The starting design is an antibody Fv directed at a PDZ domain of Disks large homolog 1 from Caenorhabditis elegans.

Target sequence: PVQLVKGQNGLGFNIVGGEDNEPIYISFVLPGGVADLSGNVKTGDVLLEVNGVVLRNATHKEAAEALRNAGNPVYLTLQYRP

Starting design: VH: QVQLVQSGAEVKKPGSSVKVSCKASGGSISDNEISWVRQAPGQGLEWMGWINPILGLANYAQKFQGRVIITADESSNTAYMELNSLKSEDTAVYYCAKSSRSGKSIKGLKVAIWLGIWGQGTMVTVSS VL: DIVLTQTPLSLPVSLGDQASISCRSSQSVVNRRGYSSLHWYLQKPGQSPKLLIYKISKRASGVPDRFSGSGSGTDFTLKISRVEAEDLGVYFCSQMDRPHQATFGAGTKLELK

This is the structural model for those sequences.
Amino acid sequence: PVQLVKGQNGLGFNIVGGEDNEPIYISFVLPGGVADLSGNVKTGDVLLEVNGVVLRNATHKEAAEALRNAGNPVYLTLQYRP
Amino acid sequence: QVQLVQSGAEVKKPGSSVKVSCKASGGSISDNEISWVRQAPGQGLEWMGWINPILGLANYAQKFQGRVIITADESSNTAYMELNSLKSEDTAVYYCAKSSRSGKSIKGLKVAIWLGIWGQGTMVTVSS
Amino acid sequence: DIVLTQTPLSLPVSLGDQASISCRSSQSVVNRRGYSSLHWYLQKPGQSPKLLIYKISKRASGVPDRFSGSGSGTDFTLKISRVEAEDLGVYFCSQMDRPHQATFGAGTKLELK
């Protein structure tokens, strides 16, 4: 699990996926943002949970909403994918 | 069906700013990223940046970093692009475009993104 | 940064001709896990660009089957088997699967001889 606190750019990453039963992936990490500075969020990681909300079958919009609605601190469960 | 309707043409003096609006109808502005792309007369397409309205995250092409601000207002279902310190070279048609996505694999790809829906464009003319 | 180089920049044709437009990228645009892929847009005179081909070879809704896209790695091609008047305009290739870095080729103007 990764713990982040939202900053002025939120968590500082974008997502893709959630279409046709595909997982949610980290697609972009803003340089200098919260996620980048943590060193624990990498492009290509699978996002599995946000504050206990399981994203296995989430649509893109549902995953984005879960990230937006998560209160600080935000706990992410990520799966590294080489 | 989602449509993007942009604000009308603008004539501006050098050194001023312009703010172009992009209102979605038939769907939400926040479902996907909104990109801004410009086209100077007789020239090609130049990507300026995008916003993810739900995540509150914007990213800009290096050329425009520091001069462009892209925002979105979910309550009015409208995205905005503001370009500051205008020069004559900024004379162009400015387009907003909404991302579309697919998750189906094509030769090892799981997800693809393209600009599926474009606004009608807003002509901004910068002249003295 | 990915650079997309289109050739030719101008393609004069007669109606009924075959047409072929090339797009070469400076780096691979085909990745796993939702990274970039290559797309084509058509901008008819006086209009906004419209999606023509996505994911290298998939035709957008309403696009006739005389349009085909192909390619892999860094080399991509758009072909029109029989050019019609409605096909005239400027064709742009683009990569968009990396949301922080969207780029377009310079465009190829398909025009009558």

Heavy- and light-chain residues carry the prefixes H: and L:, target residues have none, and numbering is sequential along each chain. All structures are computed, and all changes in binding are predictions rather than measurements.

CDR-H2 supplies much of the interface. H:I54 lies against helix residues A64, E65 and R68, H:L55 against N14, A64 and L67, and H:L57 across G12, F13, N14, F28 and L30. Strand residue N14 also meets H:W50 and forms hydrogen bonds with H:E33 and H:N52, while H:W50, H:N59 and L:H100 gather around F28. Salt bridges join H:D31 to K61 and framework residue H:E74 to R68. In CDR-H3, H:R101 lies beside E19 and hydrogen-bonds to H60, H:K104 meets D20, and H:V111 rests on V16.

Each step modifies the template, the best design up to that point, and is compared with it.

## Step 1: H:D31→R and H:K104→R

For the variant with H:D31→R and H:K104→R, binding probably deteriorates. In CDR-H1, the salt bridge to K61 gives way to a faint contact with H60, and in CDR-H3, H:R104 only brushes D20 and E22. The contacts of H:I54 with E65 and L:H100 with F28 also lapse. A positive charge near K61 may be unfavorable, although the two replacements cannot be separated.

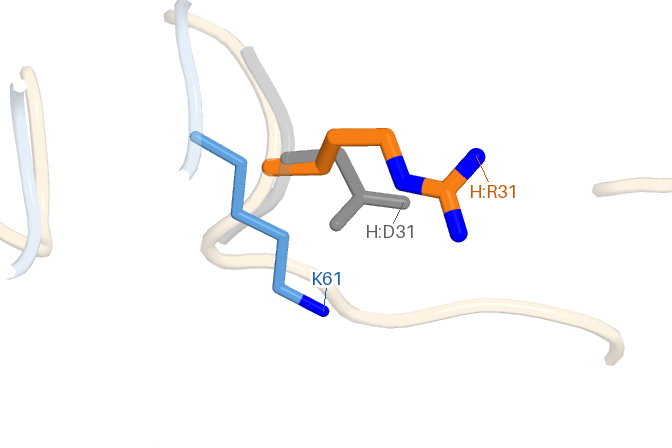
H:D31→R is shown with K61, with the old side chain in gray, the new one in orange and the target in blue. Dashes in these pictures mark polar contacts in a single prediction; the text counts only contacts that most of the models share.

## Step 2: H:D31→Y and H:N52→P

With H:D31→Y and H:N52→P, predicted binding comes out much weaker than for the template. The tyrosine trades the salt bridge for packing against A64, E65 and R68, and the proline, lacking a hydrogen-bond donor, only grazes N14. The pose shifts: H:I54 gains I15 and L67 but loses E65, H:L55 gains G12, and H:W50 leaves N14 and F28. The new packing apparently fails to compensate.

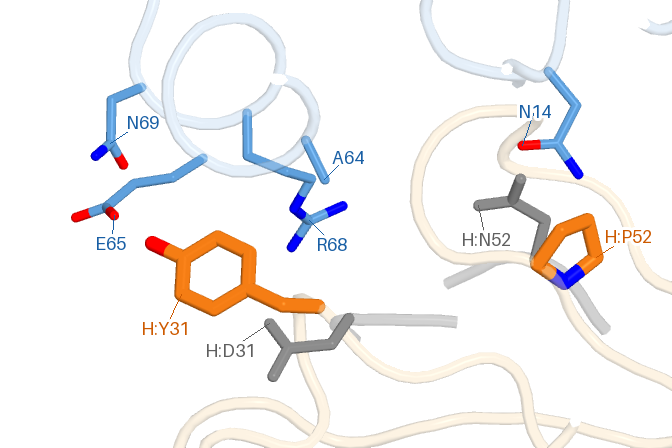
H:D31→Y and H:N52→P are shown with N14, A64, E65, R68 and N69, with the template superimposed on the new pose.

## Step 3: H:I54→L and H:L57→Y

The model suggests that H:I54→L with H:L57→Y severely hinders recognition of the target. No reliable binding arrangement emerges, so new contacts cannot be assigned. One replacement moves the branch point of a side chain against the helix, and the other puts a phenol ring in the site between F13 and F28. Either could spoil a close fit.

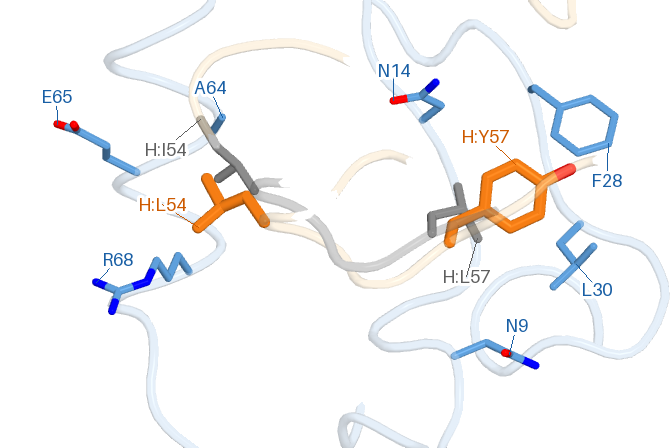
H:I54→L and H:L57→Y are shown with N9, N14, F28, L30, A64, E65 and R68.

## Step 4: H:K110→H and L:Y35→S

Together, H:K110→H and L:Y35→S leave predicted affinity about as it is. These CDR-H3 and CDR-L1 positions make no lasting contact with the target before or after. The H:D31 salt bridge and the H:R101 hydrogen bond to H60 both disappear, which suggests that neither is essential.

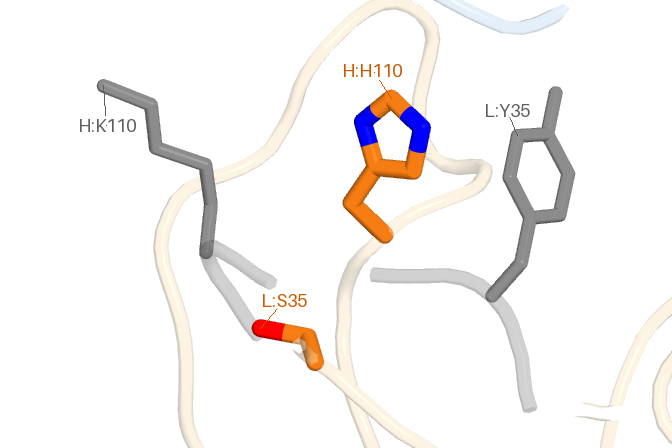
H:K110→H and L:Y35→S are shown with the template superimposed on the new pose and no target residue near enough to draw.

## Step 5: H:D31→G and H:N52→Q

Against the target, H:D31→G with H:N52→Q makes for an essentially unchanged binder in the model. Glycine gives up the K61 salt bridge, and the longer glutamine skims N14 and H60 without the former hydrogen bond. H:R101 again loses its bond to H60. The absence of these polar links is therefore unlikely to explain steps 1 and 2 by itself; the side chains introduced there probably matter more.

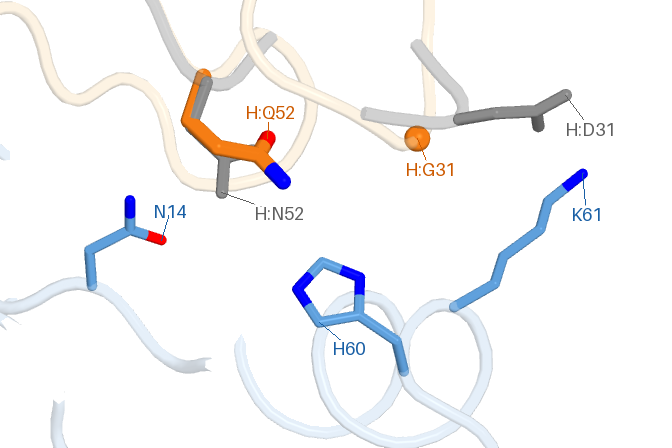
H:D31→G and H:N52→Q are shown with N14, H60 and K61.

## Step 6: H:N52→D and L:R33→D

The variant carrying H:N52→D and L:R33→D is predicted to be a greatly impaired binder. H:D52 still sits against N14 but makes no hydrogen bond, and CDR-L1 position L:33 loses its marginal contact with G44 and R81. These small changes do not explain so large a decline. Burying a carboxylate beside N14 is one possible cost.

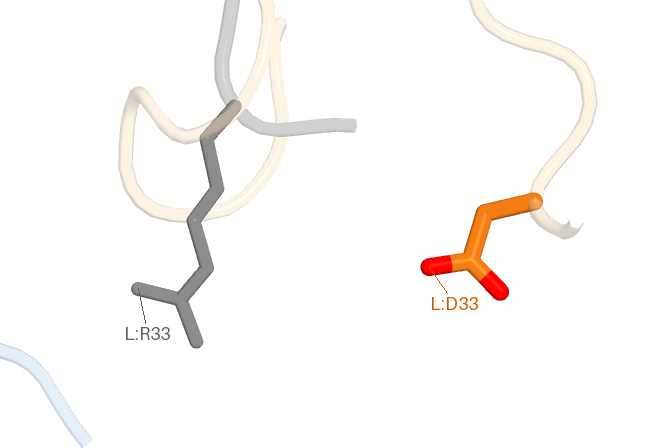
L:R33→D is shown with the template superimposed on the new pose and no target residue within drawing range.

## Step 7: H:L55→W and L:P99→V

With H:L55→W and L:P99→V, binding probably deteriorates sharply. The model cannot place the variant with confidence. L:P99 in CDR-L3 has no stable target contact in the template, whereas H:L55 fits among N14, A64 and L67. An indole too large for that space is the likelier cause, though removing the proline could also alter its loop.

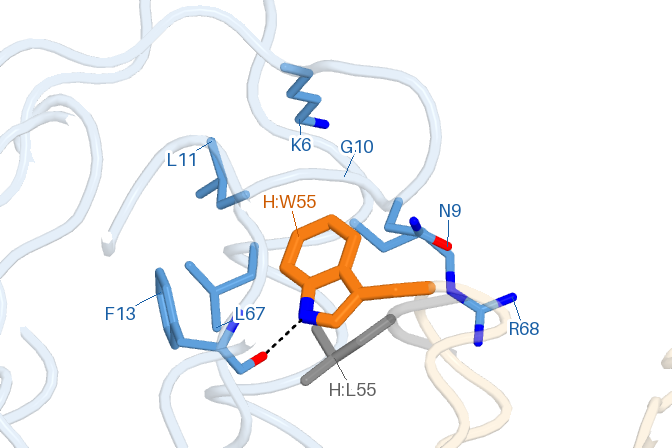
H:L55→W is shown with K6, N9, G10, L11, F13, L67 and R68.

## Step 8: L:R33→K and L:H100→Y

With L:R33→K and L:H100→Y, computed binding comes out about equal to the template's. The lysine keeps the positive charge but drifts out of contact. The tyrosine retains F28, reaches N14 and S27, and hydrogen-bonds to S27, while the H:R101 bond to H60 is lost. There seems to be room for a larger ring here, without a net benefit.

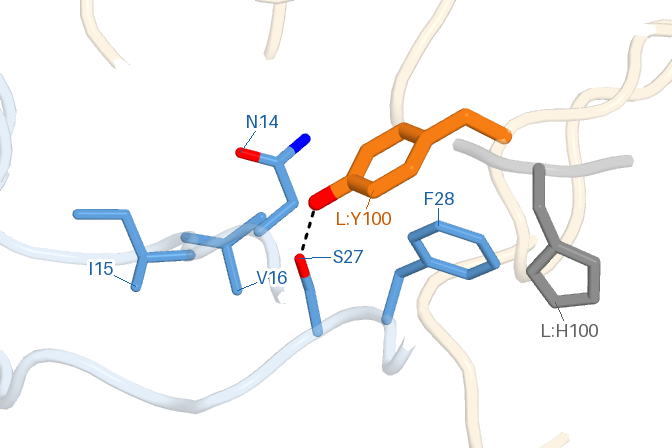
L:H100→Y is shown with N14, I15, V16, S27 and F28.

## Step 9: H:L55→F and H:L57→A

The model suggests that H:L55→F with H:L57→A strongly hinders recognition. The variant has no well-defined position on the target. Phenylalanine may crowd the space by A64 and L67, while alanine is probably too short to span the surface from G12 to L30.

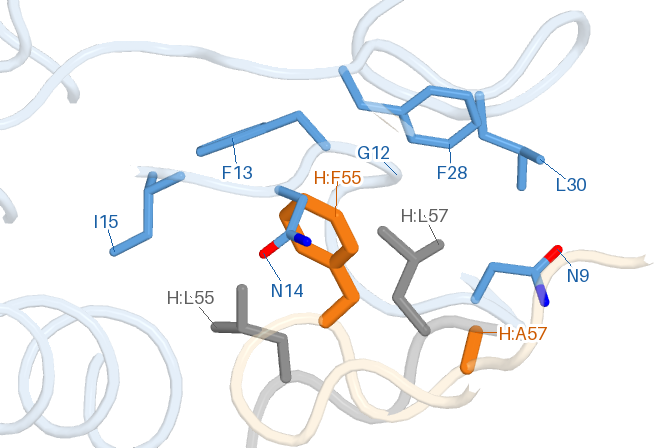
H:L55→F and H:L57→A are shown with N9, G12, F13, N14, I15, F28 and L30, with the variant superimposed on the template's pose.

## Step 10: H:L57→Y and H:R101→F

Combining H:L57→Y with H:R101→F greatly weakens predicted affinity. Again no dependable complex results. Phenylalanine cannot supply the arginine's charge near E19 or its hydrogen bond to H60, although that bond appears dispensable. The tyrosine, shared with step 3, is the stronger suspect.

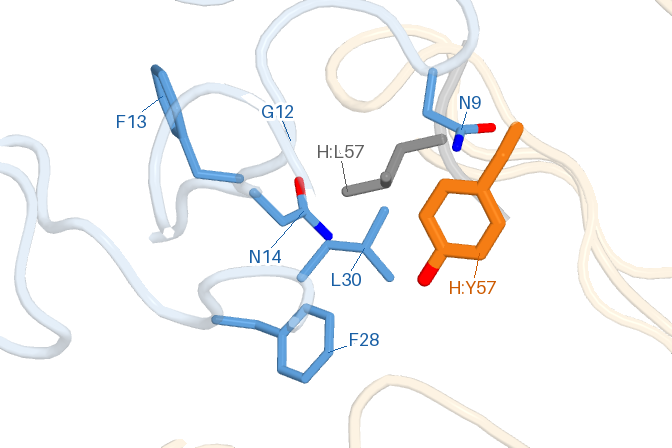
H:L57→Y is shown with N9, G12, F13, N14, F28 and L30.

## Step 11: H:L57→K and L:R33→E

H:L57→K with L:R33→E is expected to make a far worse binder. Its placement is too uncertain to read contacts from. Lysine would bring a charge into a largely nonpolar site by F13, F28 and L30. However, this variant and that of step 6 both make L:33 acidic, so that peripheral position may also contribute.

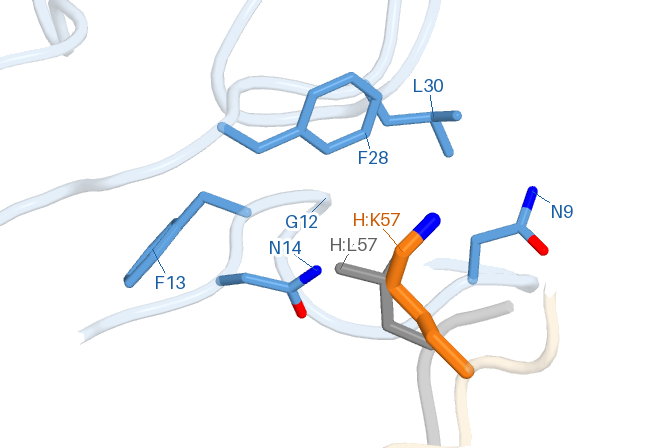
H:L57→K is shown with N9, G12, F13, N14, F28 and L30.

## Step 12: H:D31→R and H:I113→M

For H:D31→R with H:I113→M, the prediction is an impaired binder. H:R31 finds no lasting partner, CDR-H3 position H:113 loses its light contact with V16, and H:R101 comes away from H60. As in step 1, arginine at H:31 accompanies a decline that glycine does not, consistent with repulsion from K61.

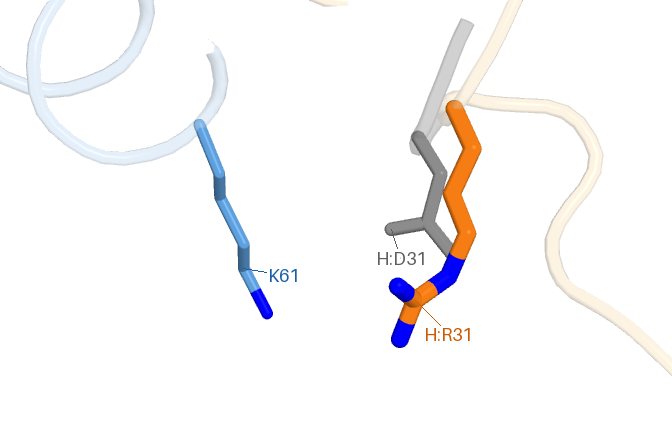
H:D31→R is shown with K61.

## Step 13: H:G56→D and H:A58→T

For the variant with H:G56→D and H:A58→T in CDR-H2, binding probably improves. Where the alanine merely brushes L30, H:T58 hydrogen-bonds to loop residue N9 through both backbone and side chain. H:D56 extends the glycine's faint contact with N9 to Q8 and G10, and H:I54 loses E65. Anchoring this loop while keeping both leucines plausibly explains the gain, though neither replacement is tested alone. Both are carried forward in the new template.

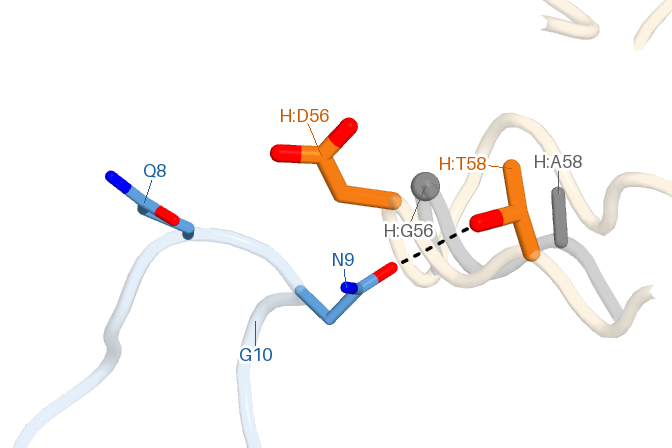
H:G56→D and H:A58→T are shown with Q8, N9 and G10.

## Step 14: H:S105→R and L:P99→M

With H:S105→R and L:P99→M, predicted binding comes out stronger than for the template. The serine in CDR-H3 only grazes D20, but H:R105 reaches Y25 and R81 and hydrogen-bonds to the backbone of G44, R81 and P82. These bonds may offset the nearby like charge of R81. L:M99 turns the proline's slight touch on F28 into packing against F28 and P31.

Elsewhere, H:R101 and H:L109 gain V16, H:K104 gains E22, and H:W50 loses N14. Either replacement could account for the improvement, and both join the template.

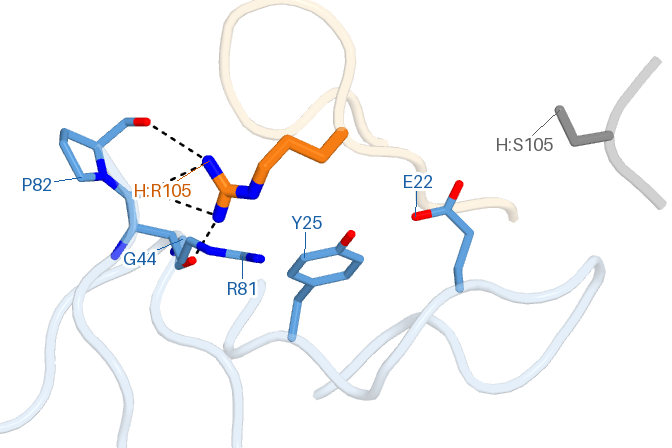
H:S105→R is shown with E22, Y25, G44, R81 and P82, with the previous template superimposed on the new pose.

## Step 15: H:G103→Y and L:V29→L

The model suggests that H:G103→Y with L:V29→L does not appreciably affect recognition. The tyrosine in CDR-H3 lies against V16, G17, E22 and Y25, which glycine only skims, and L:29 stays clear of the target. Losses may cancel the added packing: H:K104 leaves E22, and the hydrogen bonds from H:R105 to the G44 backbone and from L:H100 to the S27 backbone disappear.

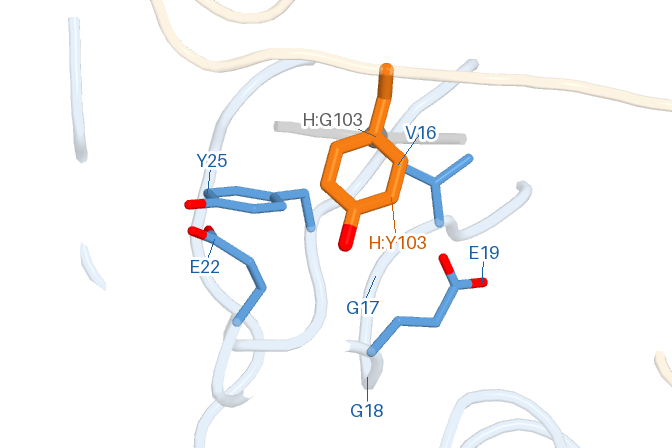
H:G103→Y is shown with V16, G17, G18, E19, E22 and Y25.

## Step 16: H:G103→Y and H:K110→S

H:G103→Y with H:K110→S leaves computed affinity roughly as it is. The tyrosine makes the same contacts as in step 15, and H:110 still makes no steady ones. H:L109 gains S27 and H:L57 loses F28, while H:K104 again loses E22 and H:R105 its bond to G44. The recurrence suggests that the ring fills space at its neighbors' expense.

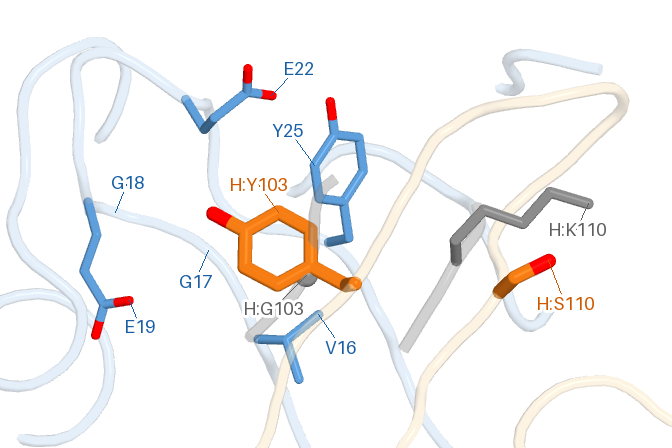
H:G103→Y and H:K110→S are shown with V16, G17, G18, E19, E22 and Y25.

## Step 17: H:L57→F and H:T58→R

Against the target, H:L57→F with H:T58→R makes for a worse binder in the model. Phenylalanine keeps all the leucine's partners, while H:R58 retains only the backbone hydrogen bond to N9. H:I54 regains E65, but H:W50 and H:N59 leave F28, and L:H100 loses its bond to S27. The missing threonine hydroxyl, crowding around F28, or both may be responsible.

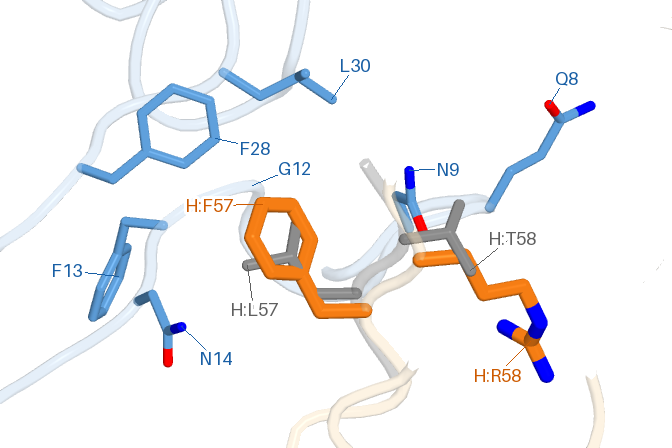
H:L57→F and H:T58→R are shown with Q8, N9, G12, F13, N14, F28 and L30.

## Final design and target preferences

The best design is the template from step 14, carrying H:G56→D, H:A58→T, H:S105→R and L:P99→M. Its interface is modelled with confidence, and it is predicted to bind better than the starting design.

Final design: VH: QVQLVQSGAEVKKPGSSVKVSCKASGGSISDNEISWVRQAPGQGLEWMGWINPILDLTNYAQKFQGRVIITADESSNTAYMELNSLKSEDTAVYYCAKSSRSGKRIKGLKVAIWLGIWGQGTMVTVSS VL: DIVLTQTPLSLPVSLGDQASISCRSSQSVVNRRGYSSLHWYLQKPGQSPKLLIYKISKRASGVPDRFSGSGSGTDFTLKISRVEAEDLGVYFCSQMDRMHQATFGAGTKLELK

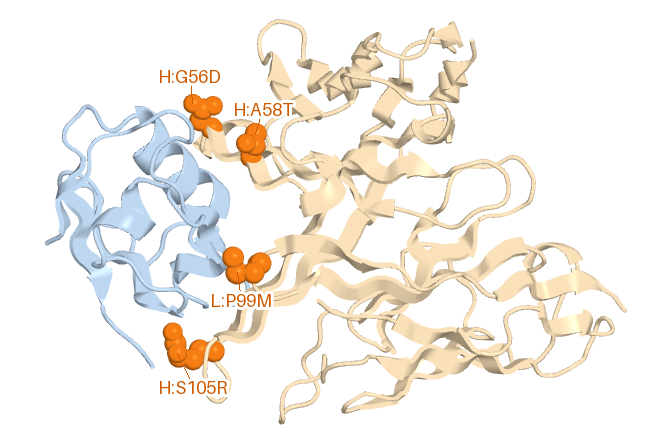
The whole final complex is shown with the target in pale blue, the binder in pale orange and the side chains that differ from the start as orange spheres.

The predictions favor a branched aliphatic core in CDR-H2, with H:I54 and H:L55 against the helix and H:L57 between F13, F28 and L30. Around it, they favor a small hydrogen-bonding residue at H:58 for N9, paired with aspartate at H:56. They also favor arginine at H:105 to reach the backbone of G44, R81 and P82, paired with a flexible nonpolar side chain at L:99 for F28 and P31. The K61 salt bridge and the H60 hydrogen bond appear optional, and tyrosine at H:103 or L:100 adds contact without evident gain.

Because every replacement is tested in a pair, the cautions are inferences. The predictions argue against aromatic residues at H:55; aromatic, charged or very small ones at H:57; arginine at H:31, near K61; and proline or aspartate at H:52, beside N14. Acidic residues at L:33 and tyrosine at H:31 may also be best avoided.